# Side-chain replacements in a minibinder for steroid delta-isomerase

This site on bacterial steroid delta-isomerase mixes two kinds of chemistry. Methionine, proline, leucine and aromatic side chains offer nonpolar surface, while glutamates, serines and exposed loop backbone need water or a polar partner. A binder has to cover the first kind without leaving the second unsatisfied.

Target sequence: MESSVMKKALQEYVDAFNQKDLERLISLFADDASVEDPVGKPLKKGRQEIEEFYRESMSGESKLELLAPPRGSFSNAASITFAVHTKMEGRSARIEVTDVMTFNNDGKISTMQAFWGPDDLRMV

Starting minibinder, 66 residues: MAEEVKDFIIHLAKELQVPGGKLESGSEIDTKKEEYTNEEKFSARILATLVDALTEEEKEEIKSKQ

Predicted starting complex, target first:
Amino acid sequence: MESSVMKKALQEYVDAFNQKDLERLISLFADDASVEDPVGKPLKKGRQEIEEFYRESMSGESKLELLAPPRGSFSNAASITFAVHTKMEGRSARIEVTDVMTFNNDGKISTMQAFWGPDDLRMV
Amino acid sequence: MAEEVKDFIIHLAKELQVPGGKLESGSEIDTKKEEYTNEEKFSARILATLVDALTEEEKEEIKSKQ
């Protein structure tokens, strides 16, 4: 998998999320993809569960801010590091996350793992 | 987890009247409530995840509903 192709797909992921374009975001995933967000919580498996997950996540005031350009690799995996800006019951919060994604031979996201823990959340 | 964040999530869990057991499961919104918006579902999911990181004593504080 070309490193630059994966980087472009991850940029599209961020852009689609911020535009609340659910169809565009879901189109980046393979039909049998999985999402683990955060790592350690139950997987969302397949397009229907992933679509519902992102429909919830894209709601309201949530926005992603890239903290570094997307990173590729010599293999089929790439990552983004970003802040999630959101509100919880009227209070602004910020969660710093690194997503690691693997890609299949069709250039679709096969797995997504979101790395964040309790110490990565701050109230603003 | 910073103490101010801990205090906030304990307060929010009590205020939202979420049964302690359901937050301990860490993931699911009762789909029978027709009034849940996607924003409310997202907030509940994040809250449940953070509550799971609390100590057992802190989780019991949420259940006490003081």

Every structure and outcome here is computed, and none comes from a binding measurement. The starting binder meets the target mainly through helices 1 and 3. Each variant is compared with the baseline, meaning the best design up to that point.

## 1. L16V

L16V leaves predicted binding about the same. Leu16, in binder helix 1, only grazes target Glu89, and the shorter valine does likewise, so there seems to be little contact to lose. The starting design remains the baseline.

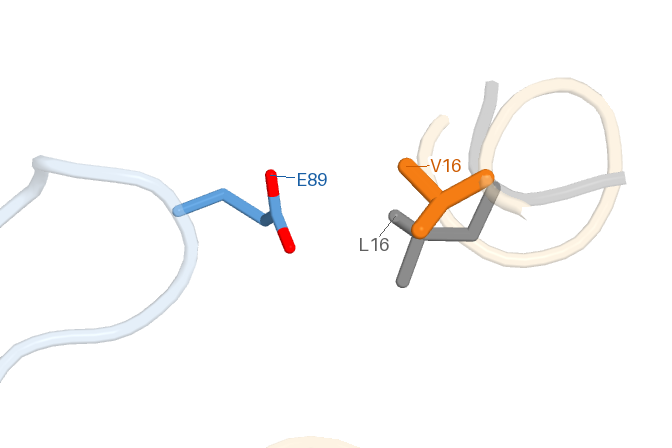
L16V beside target Glu89, with the old side chain in gray, the new one in orange and the target in blue. Throughout, dashed lines are the polar contacts of just the one model drawn; a bond that most other predictions lack is treated as absent in the text.

## 2. E39P

With E39P, predicted binding is much weaker. Glu39, in binder helix 3, makes a backbone hydrogen bond to target Ser59 and rests against Gly60. The variant cannot be placed reliably on the target. Proline lacks an amide hydrogen and restricts the backbone, either of which could spoil the fit to this loop. Glu39 stays.

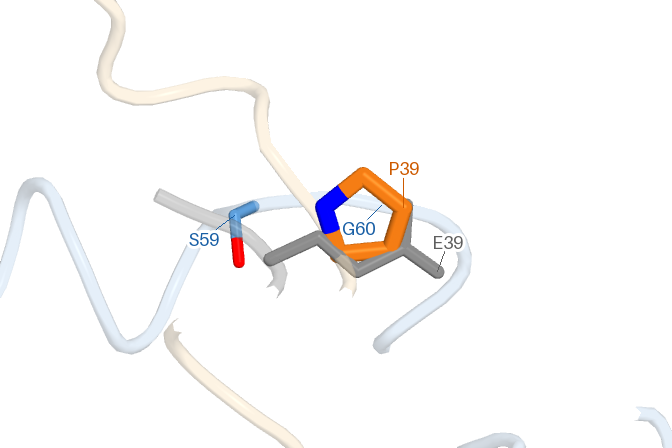
E39P with target Ser59 and Gly60.

## 3. F8D and F42D

Together, F8D and F42D are expected to reduce affinity. Binder Phe8, in helix 1, lies against target Met88, Arg91 and Met123, while binder Phe42, in helix 3, covers target Glu56, Ser57 and Thr86. The variant's binding geometry is uncertain. Small charged aspartates probably cannot replace the packing of aromatic rings, although the pair does not show which change matters more. Neither is kept.

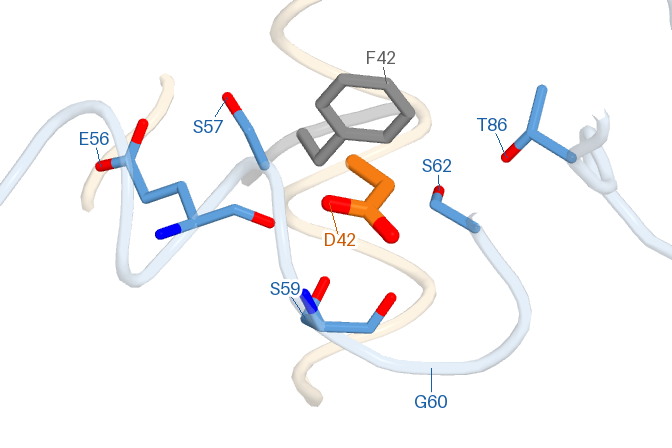
F42D laid onto the earlier pose, near target Glu56, Ser57 and Thr86.

## 4. R45K

The R45K variant is predicted to bind worse. From binder helix 3, Arg45 touches target Phe53, forms a salt bridge with Glu56 and hydrogen-bonds to Ser57. With lysine, no dependable complex emerges. The charge is conserved, which suggests that arginine's reach and its flat, hydrogen-bonding guanidinium group also matter. The baseline keeps Arg45.

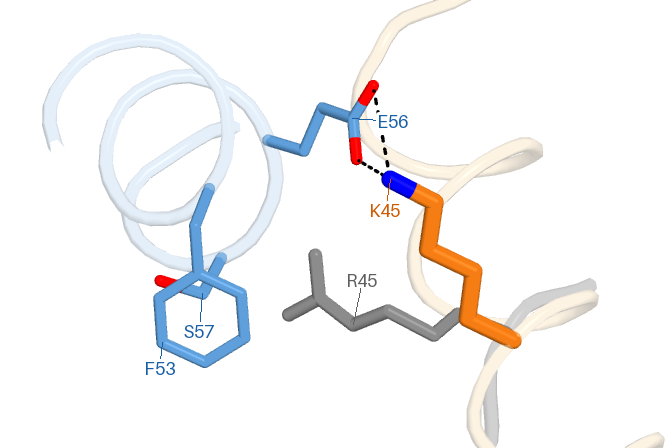
R45K with target Phe53, Glu56 and Ser57.

## 5. F8E

F8E is computed to be unfavorable. It removes the binder ring that meets target Met88, Arg91 and Met123, and leaves the binder's placement unresolved. Glutamate could in principle pair with the arginine, but a carboxylate is probably a poor neighbor for the methionines. Phe8 is retained.

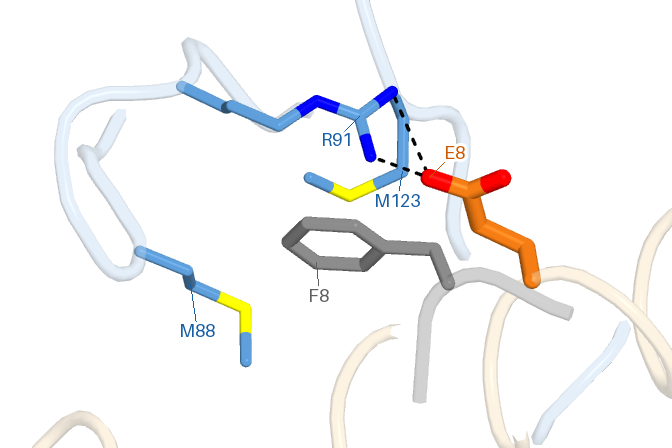
F8E with target Met88, Arg91 and Met123.

## 6. E28L

E28L is expected to enhance affinity greatly. Neither residue at this binder loop position keeps contact with the target, and the differences appear elsewhere. Binder Lys32 gains a salt bridge with target Glu56, binder Ser43 hydrogen-bonds to the backbone of target Lys87, and binder Ile46 reaches target Ile95. Binder Thr49 loses touch with target Lys41.

The effect appears indirect, perhaps through a rearranged loop or less negative charge on a binder facing several glutamates. This variant becomes the baseline.

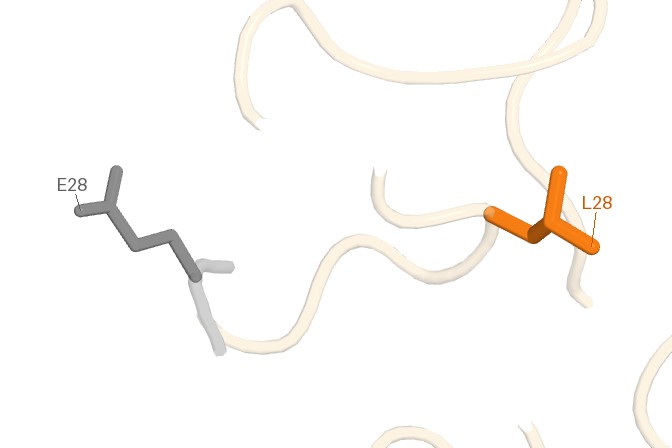
E28L with the old binder laid onto the new pose and no target residue near enough to draw.

## 7. A13T

Predicted binding is stronger with A13T. Neither alanine nor threonine at this position in binder helix 1 engages the target consistently. Along the same helix, however, Glu4 now lies against target Met123 and hydrogen-bonds to its backbone, and binder His11 bonds to the backbone of target Glu89. Binder Val5, Lys32 and Phe42 lose their respective contacts with target Leu121, Glu56 and Thr86.

The branched threonine may adjust how helix 1 sits. A13T joins E28L in the baseline.

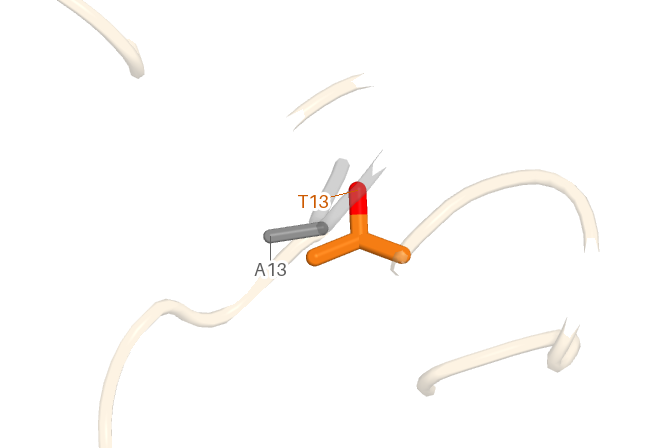
A13T, with no target residue close enough to be shown.

## 8. S43V and L50Q

The variant carrying S43V and L50Q is expected to be a much weaker binder. In binder helix 3, Ser43 hydrogen-bonds to target Glu89, whereas valine has no hydroxyl and meets target Met88 instead. Binder Gln50 still touches target Pro118 and Leu121, as leucine does, but brings a polar amide to that nonpolar patch.

The binder shifts, and its Met1, Glu4 and His11 give up contact with target Pro118 and hydrogen bonds to Met123 and Glu89, respectively. Either replacement could be responsible, and both are dropped.

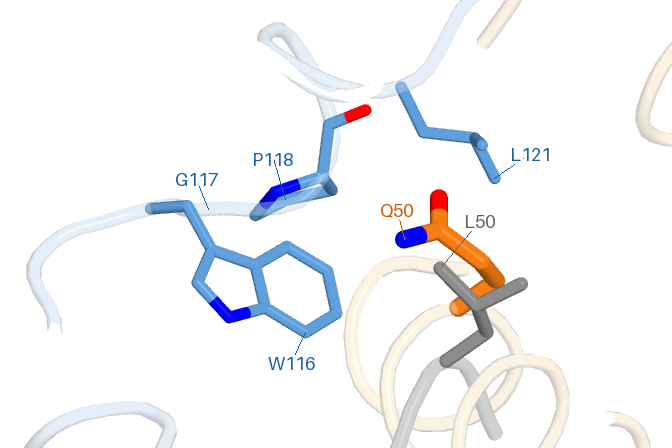
L50Q with target Trp116, Gly117, Pro118 and Leu121.

## 9. S43K

S43K is computed to be strongly unfavorable. Binder Ser43 sits against target Glu89 and hydrogen-bonds to it, while the lysine variant has no well-defined bound position. Although its charge complements glutamate, lysine may be too long for a space that suits serine. The baseline is unchanged.

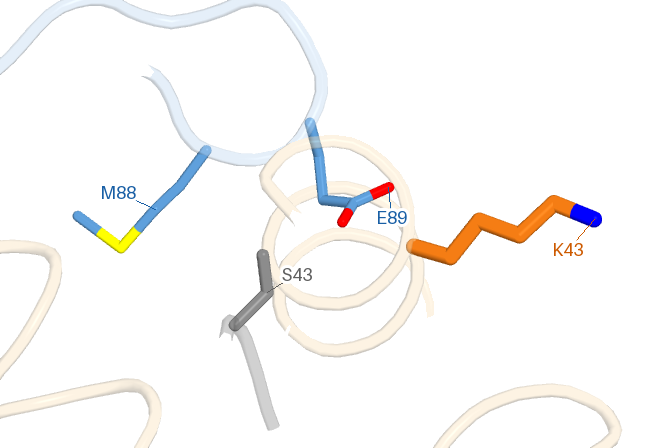
S43K laid onto the earlier pose, beside target Met88 and Glu89.

## 10. E40Q and Q66L

With E40Q and Q66L, the design is predicted to bind much better. Glu40, in binder helix 3, holds a negative charge close to target Glu89, and the neutral glutamine merely brushes that residue. Position 66, the binder's C terminus, has no lasting target contact before or after. Binder Lys32 gains salt bridges with target Glu52 and Glu56.

Relief of charge repulsion is a plausible explanation, but neither replacement is tested alone. Both enter the baseline.

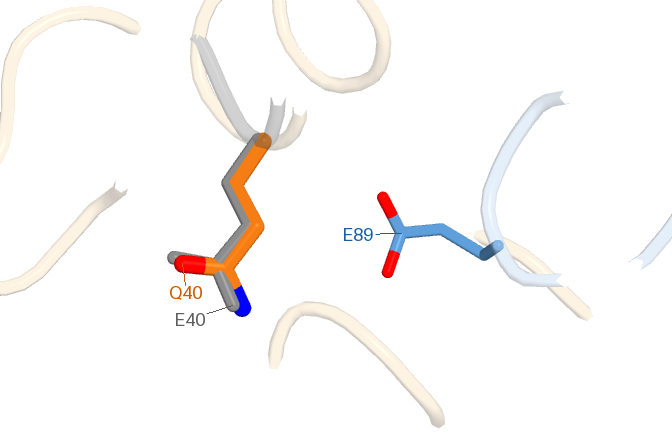
E40Q beside target Glu89.

## 11. D30F and N38P

Combining D30F with N38P makes predicted binding weaker. Binder loop position 30 has no stable target contact in either form. In binder helix 3, Pro38 preserves the backbone hydrogen bond that Asn38 makes to target Ser59 but loses its packing against target Arg55. Binder Lys32 also loses its salt bridges with target Glu52 and Glu56. These losses may explain the result without singling out either replacement, and neither is carried forward.

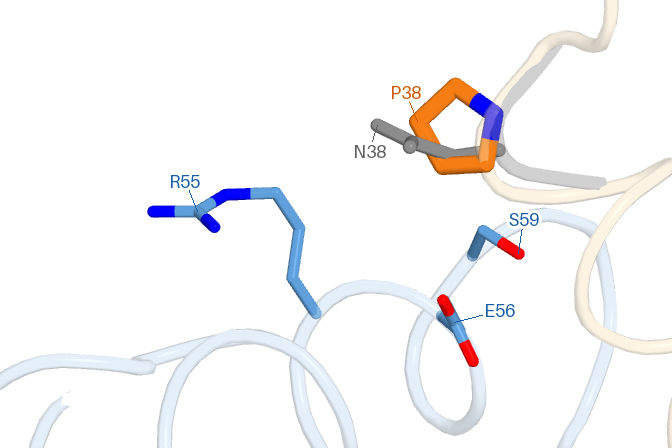
N38P with target Arg55, Glu56 and Ser59.

## 12. L50F

L50F is expected to reduce affinity sharply. Binder Leu50 fits against target Pro118 and Leu121, and the phenylalanine variant yields no trustworthy arrangement. Both side chains are hydrophobic, so the larger, rigid ring probably has the wrong shape for this patch. Leu50 stays.

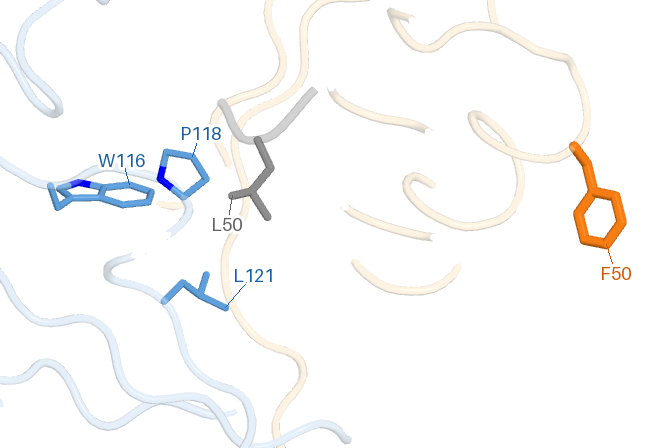
L50F laid onto the earlier pose, with target Trp116, Pro118 and Leu121.

## 13. F8D

On its own, F8D is predicted to bind much worse. In this baseline, binder Phe8 contacts target Met88, Arg91, Leu121 and Met123. Aspartate, like glutamate earlier, leaves the complex poorly defined, consistent with a need for nonpolar bulk here. The drop is larger than in variant 3, but the baselines differ, so this does not imply that F42D compensates. Phe8 is kept.

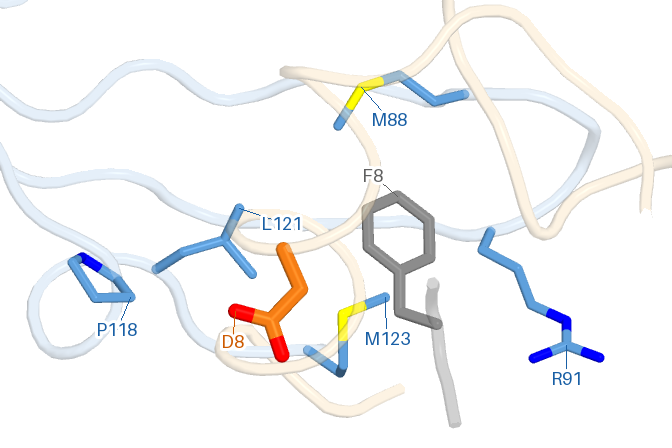
F8D laid onto the earlier pose, among target Met88, Arg91, Leu121 and Met123.

## 14. K41R

K41R is computed to be roughly neutral. Lysine and arginine at this position in binder helix 3 both lean on target Glu56 and carry the same charge. Added packing of binder Lys32 with target Glu52, and of binder Ser43 with target Met88, brings no clear benefit. The baseline retains Lys41.

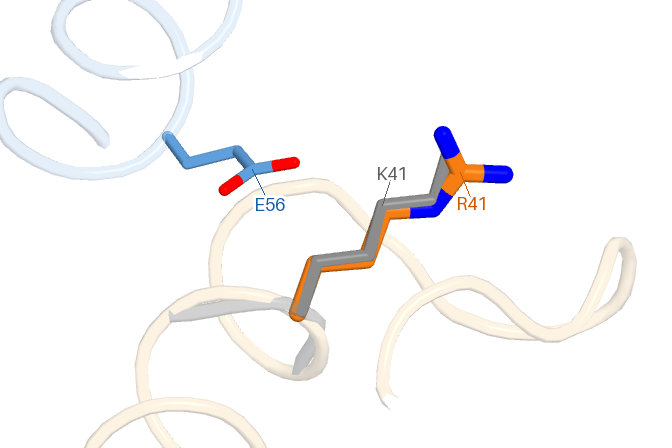
K41R beside target Glu56.

## 15. E4V and E39Q

Expected affinity changes little with E4V and E39Q. Binder Val4 still touches target Met123 but cannot form the hydrogen bond that Glu4 makes. Binder Gln39 keeps the backbone hydrogen bond to target Ser59 and the packing against Ser59 and Gly60, while losing a bond to the Gly60 backbone. Binder Ser43 gains contact with target Met88, and binder Met1 and Phe8 part from target Pro118 and Leu121, respectively.

Set beside E39P, this suggests that the backbone at position 39 matters more than the charge. Neither replacement is adopted.

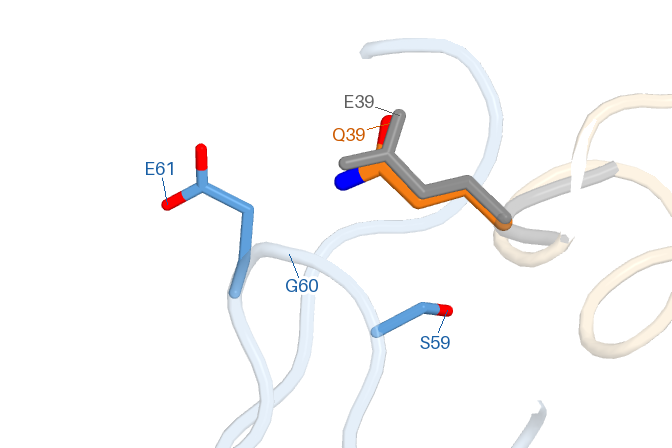
E39Q with target Ser59, Gly60 and Glu61.

## 16. L16K

The L16K variant is expected to be a far weaker binder. Binder Leu16 rests against target Glu89 in this baseline, and lysine forms a salt bridge there instead. However, binder His11 loses its hydrogen bonds to target Arg91 and the Glu89 backbone, and binder Phe8 separates from target Leu121. Binder Ala2, Val5 and Phe42 gain contacts with target Arg122, Met123 and Thr86, respectively.

Since valine is tolerated in the starting design, a nonpolar residue here may help seat helix 1, a role that a salt bridge would not replace. Leu16 remains.

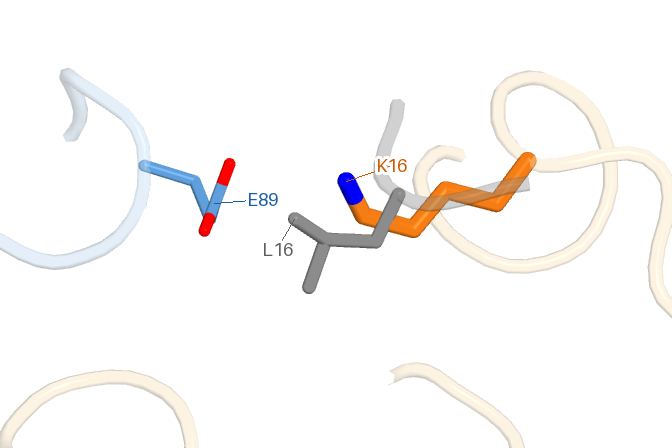
L16K beside target Glu89, with the old binder laid onto the new pose.

## 17. M1R and E4S

The pairing of M1R and E4S is computed to be unfavorable. Binder Met1, at the N terminus, lies against target Pro118, which arginine hardly reaches. Binder Ser4 only skims target Met123, without the packing and hydrogen bond of Glu4, and binder His11 loses its bond to target Arg91. Variant 15 tolerates losing the Met1 contact and the Glu4 hydrogen bond, so the other losses or the added positive charge may matter more. Both replacements are set aside.

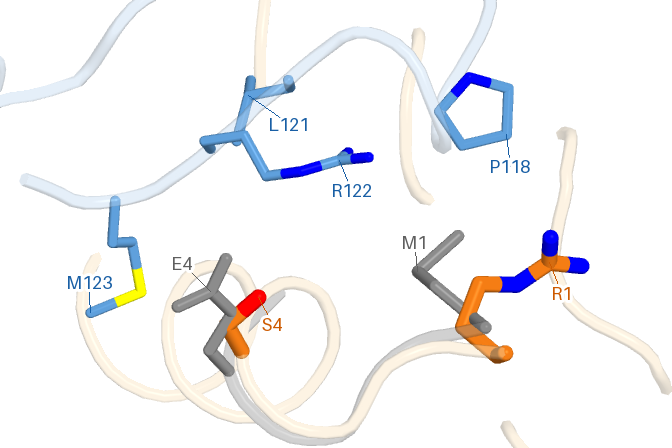
E4S and M1R with target Pro118, Leu121, Arg122 and Met123.

## 18. K32Y and F42R

Predicted binding is weaker with K32Y and F42R. In the binder loop, Tyr32 touches target Glu52 but lacks lysine's salt bridges with Glu52 and Glu56. Binder Arg42 keeps phenylalanine's contacts with target Glu56 and Ser57, loses Met88, and adds hydrogen bonds to target Thr86 and the backbones of Ser59 and Lys87. Binder Asn38 loses contact with target Arg55, and binder Arg45 its bond to the backbone of target Phe53.

The new hydrogen bonds apparently do not repay the lost ion pairs and packing, although the two replacements cannot be judged separately. The baseline stands.

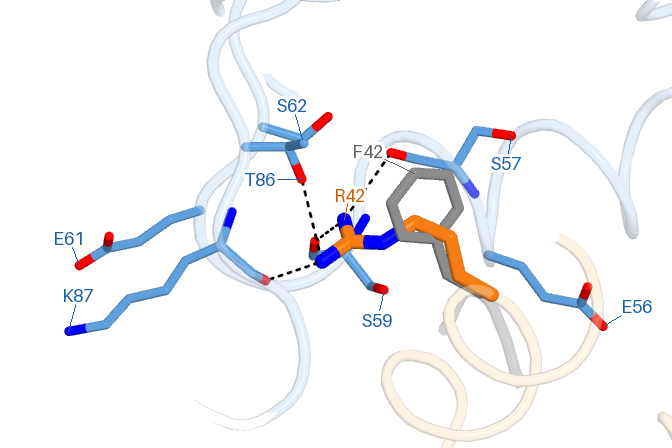
F42R among target Glu56, Ser57, Ser59, Thr86 and Lys87.

## The resulting design

The best design overall is variant 10, which carries A13T, E28L, E40Q and Q66L. It is predicted to bind much better than the start, and its interface is modelled with confidence.

Final sequence: MAEEVKDFIIHLTKELQVPGGKLESGSLIDTKKEEYTNEQKFSARILATLVDALTEEEKEEIKSKL

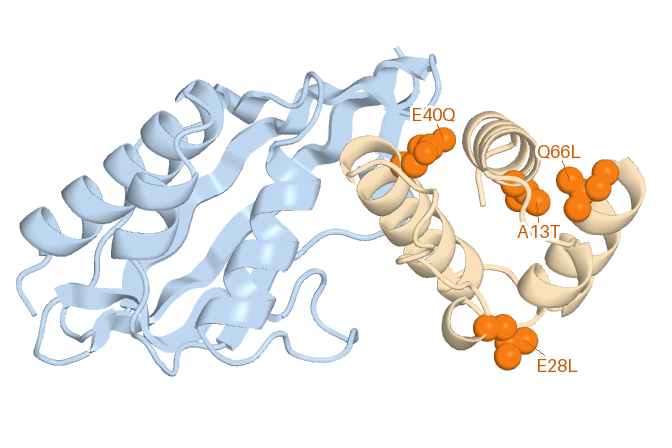
The whole final complex, with the target in pale blue, the binder in pale orange and side chains that differ from the start as orange spheres.

## What this target wants from a binder

The predictions favor well-fitted hydrophobic side chains over the target's nonpolar surface. Binder Phe8 covers target Met88, Leu121 and Met123, and binder Leu50 meets target Pro118 and Leu121. Binder Phe42 and Ile46 add packing on target Met88, with Ile46 also reaching target Trp116.

At the acidic target helix, they favor specific cations: binder Arg45 at target Glu56 and Ser57, and probably binder Lys32 at target Glu52 and Glu56. Near target Glu89, the preferred binder residues are a small hydroxyl side chain at 43, a nonpolar one at 16 and possibly a neutral amide at 40. Binder His11 and the backbone at 38 and 39 supply hydrogen bonds to the target's loops. Binder positions 13 and 28 show that residues outside the interface can also improve predicted binding.

On the binder, the predictions disfavor acidic residues at 8, proline at 39, phenylalanine at 50, and lysine at 16, 43 or 45. A complementary charge appears useful only when the side chain carrying it also suits the local shape and hydrogen bonding.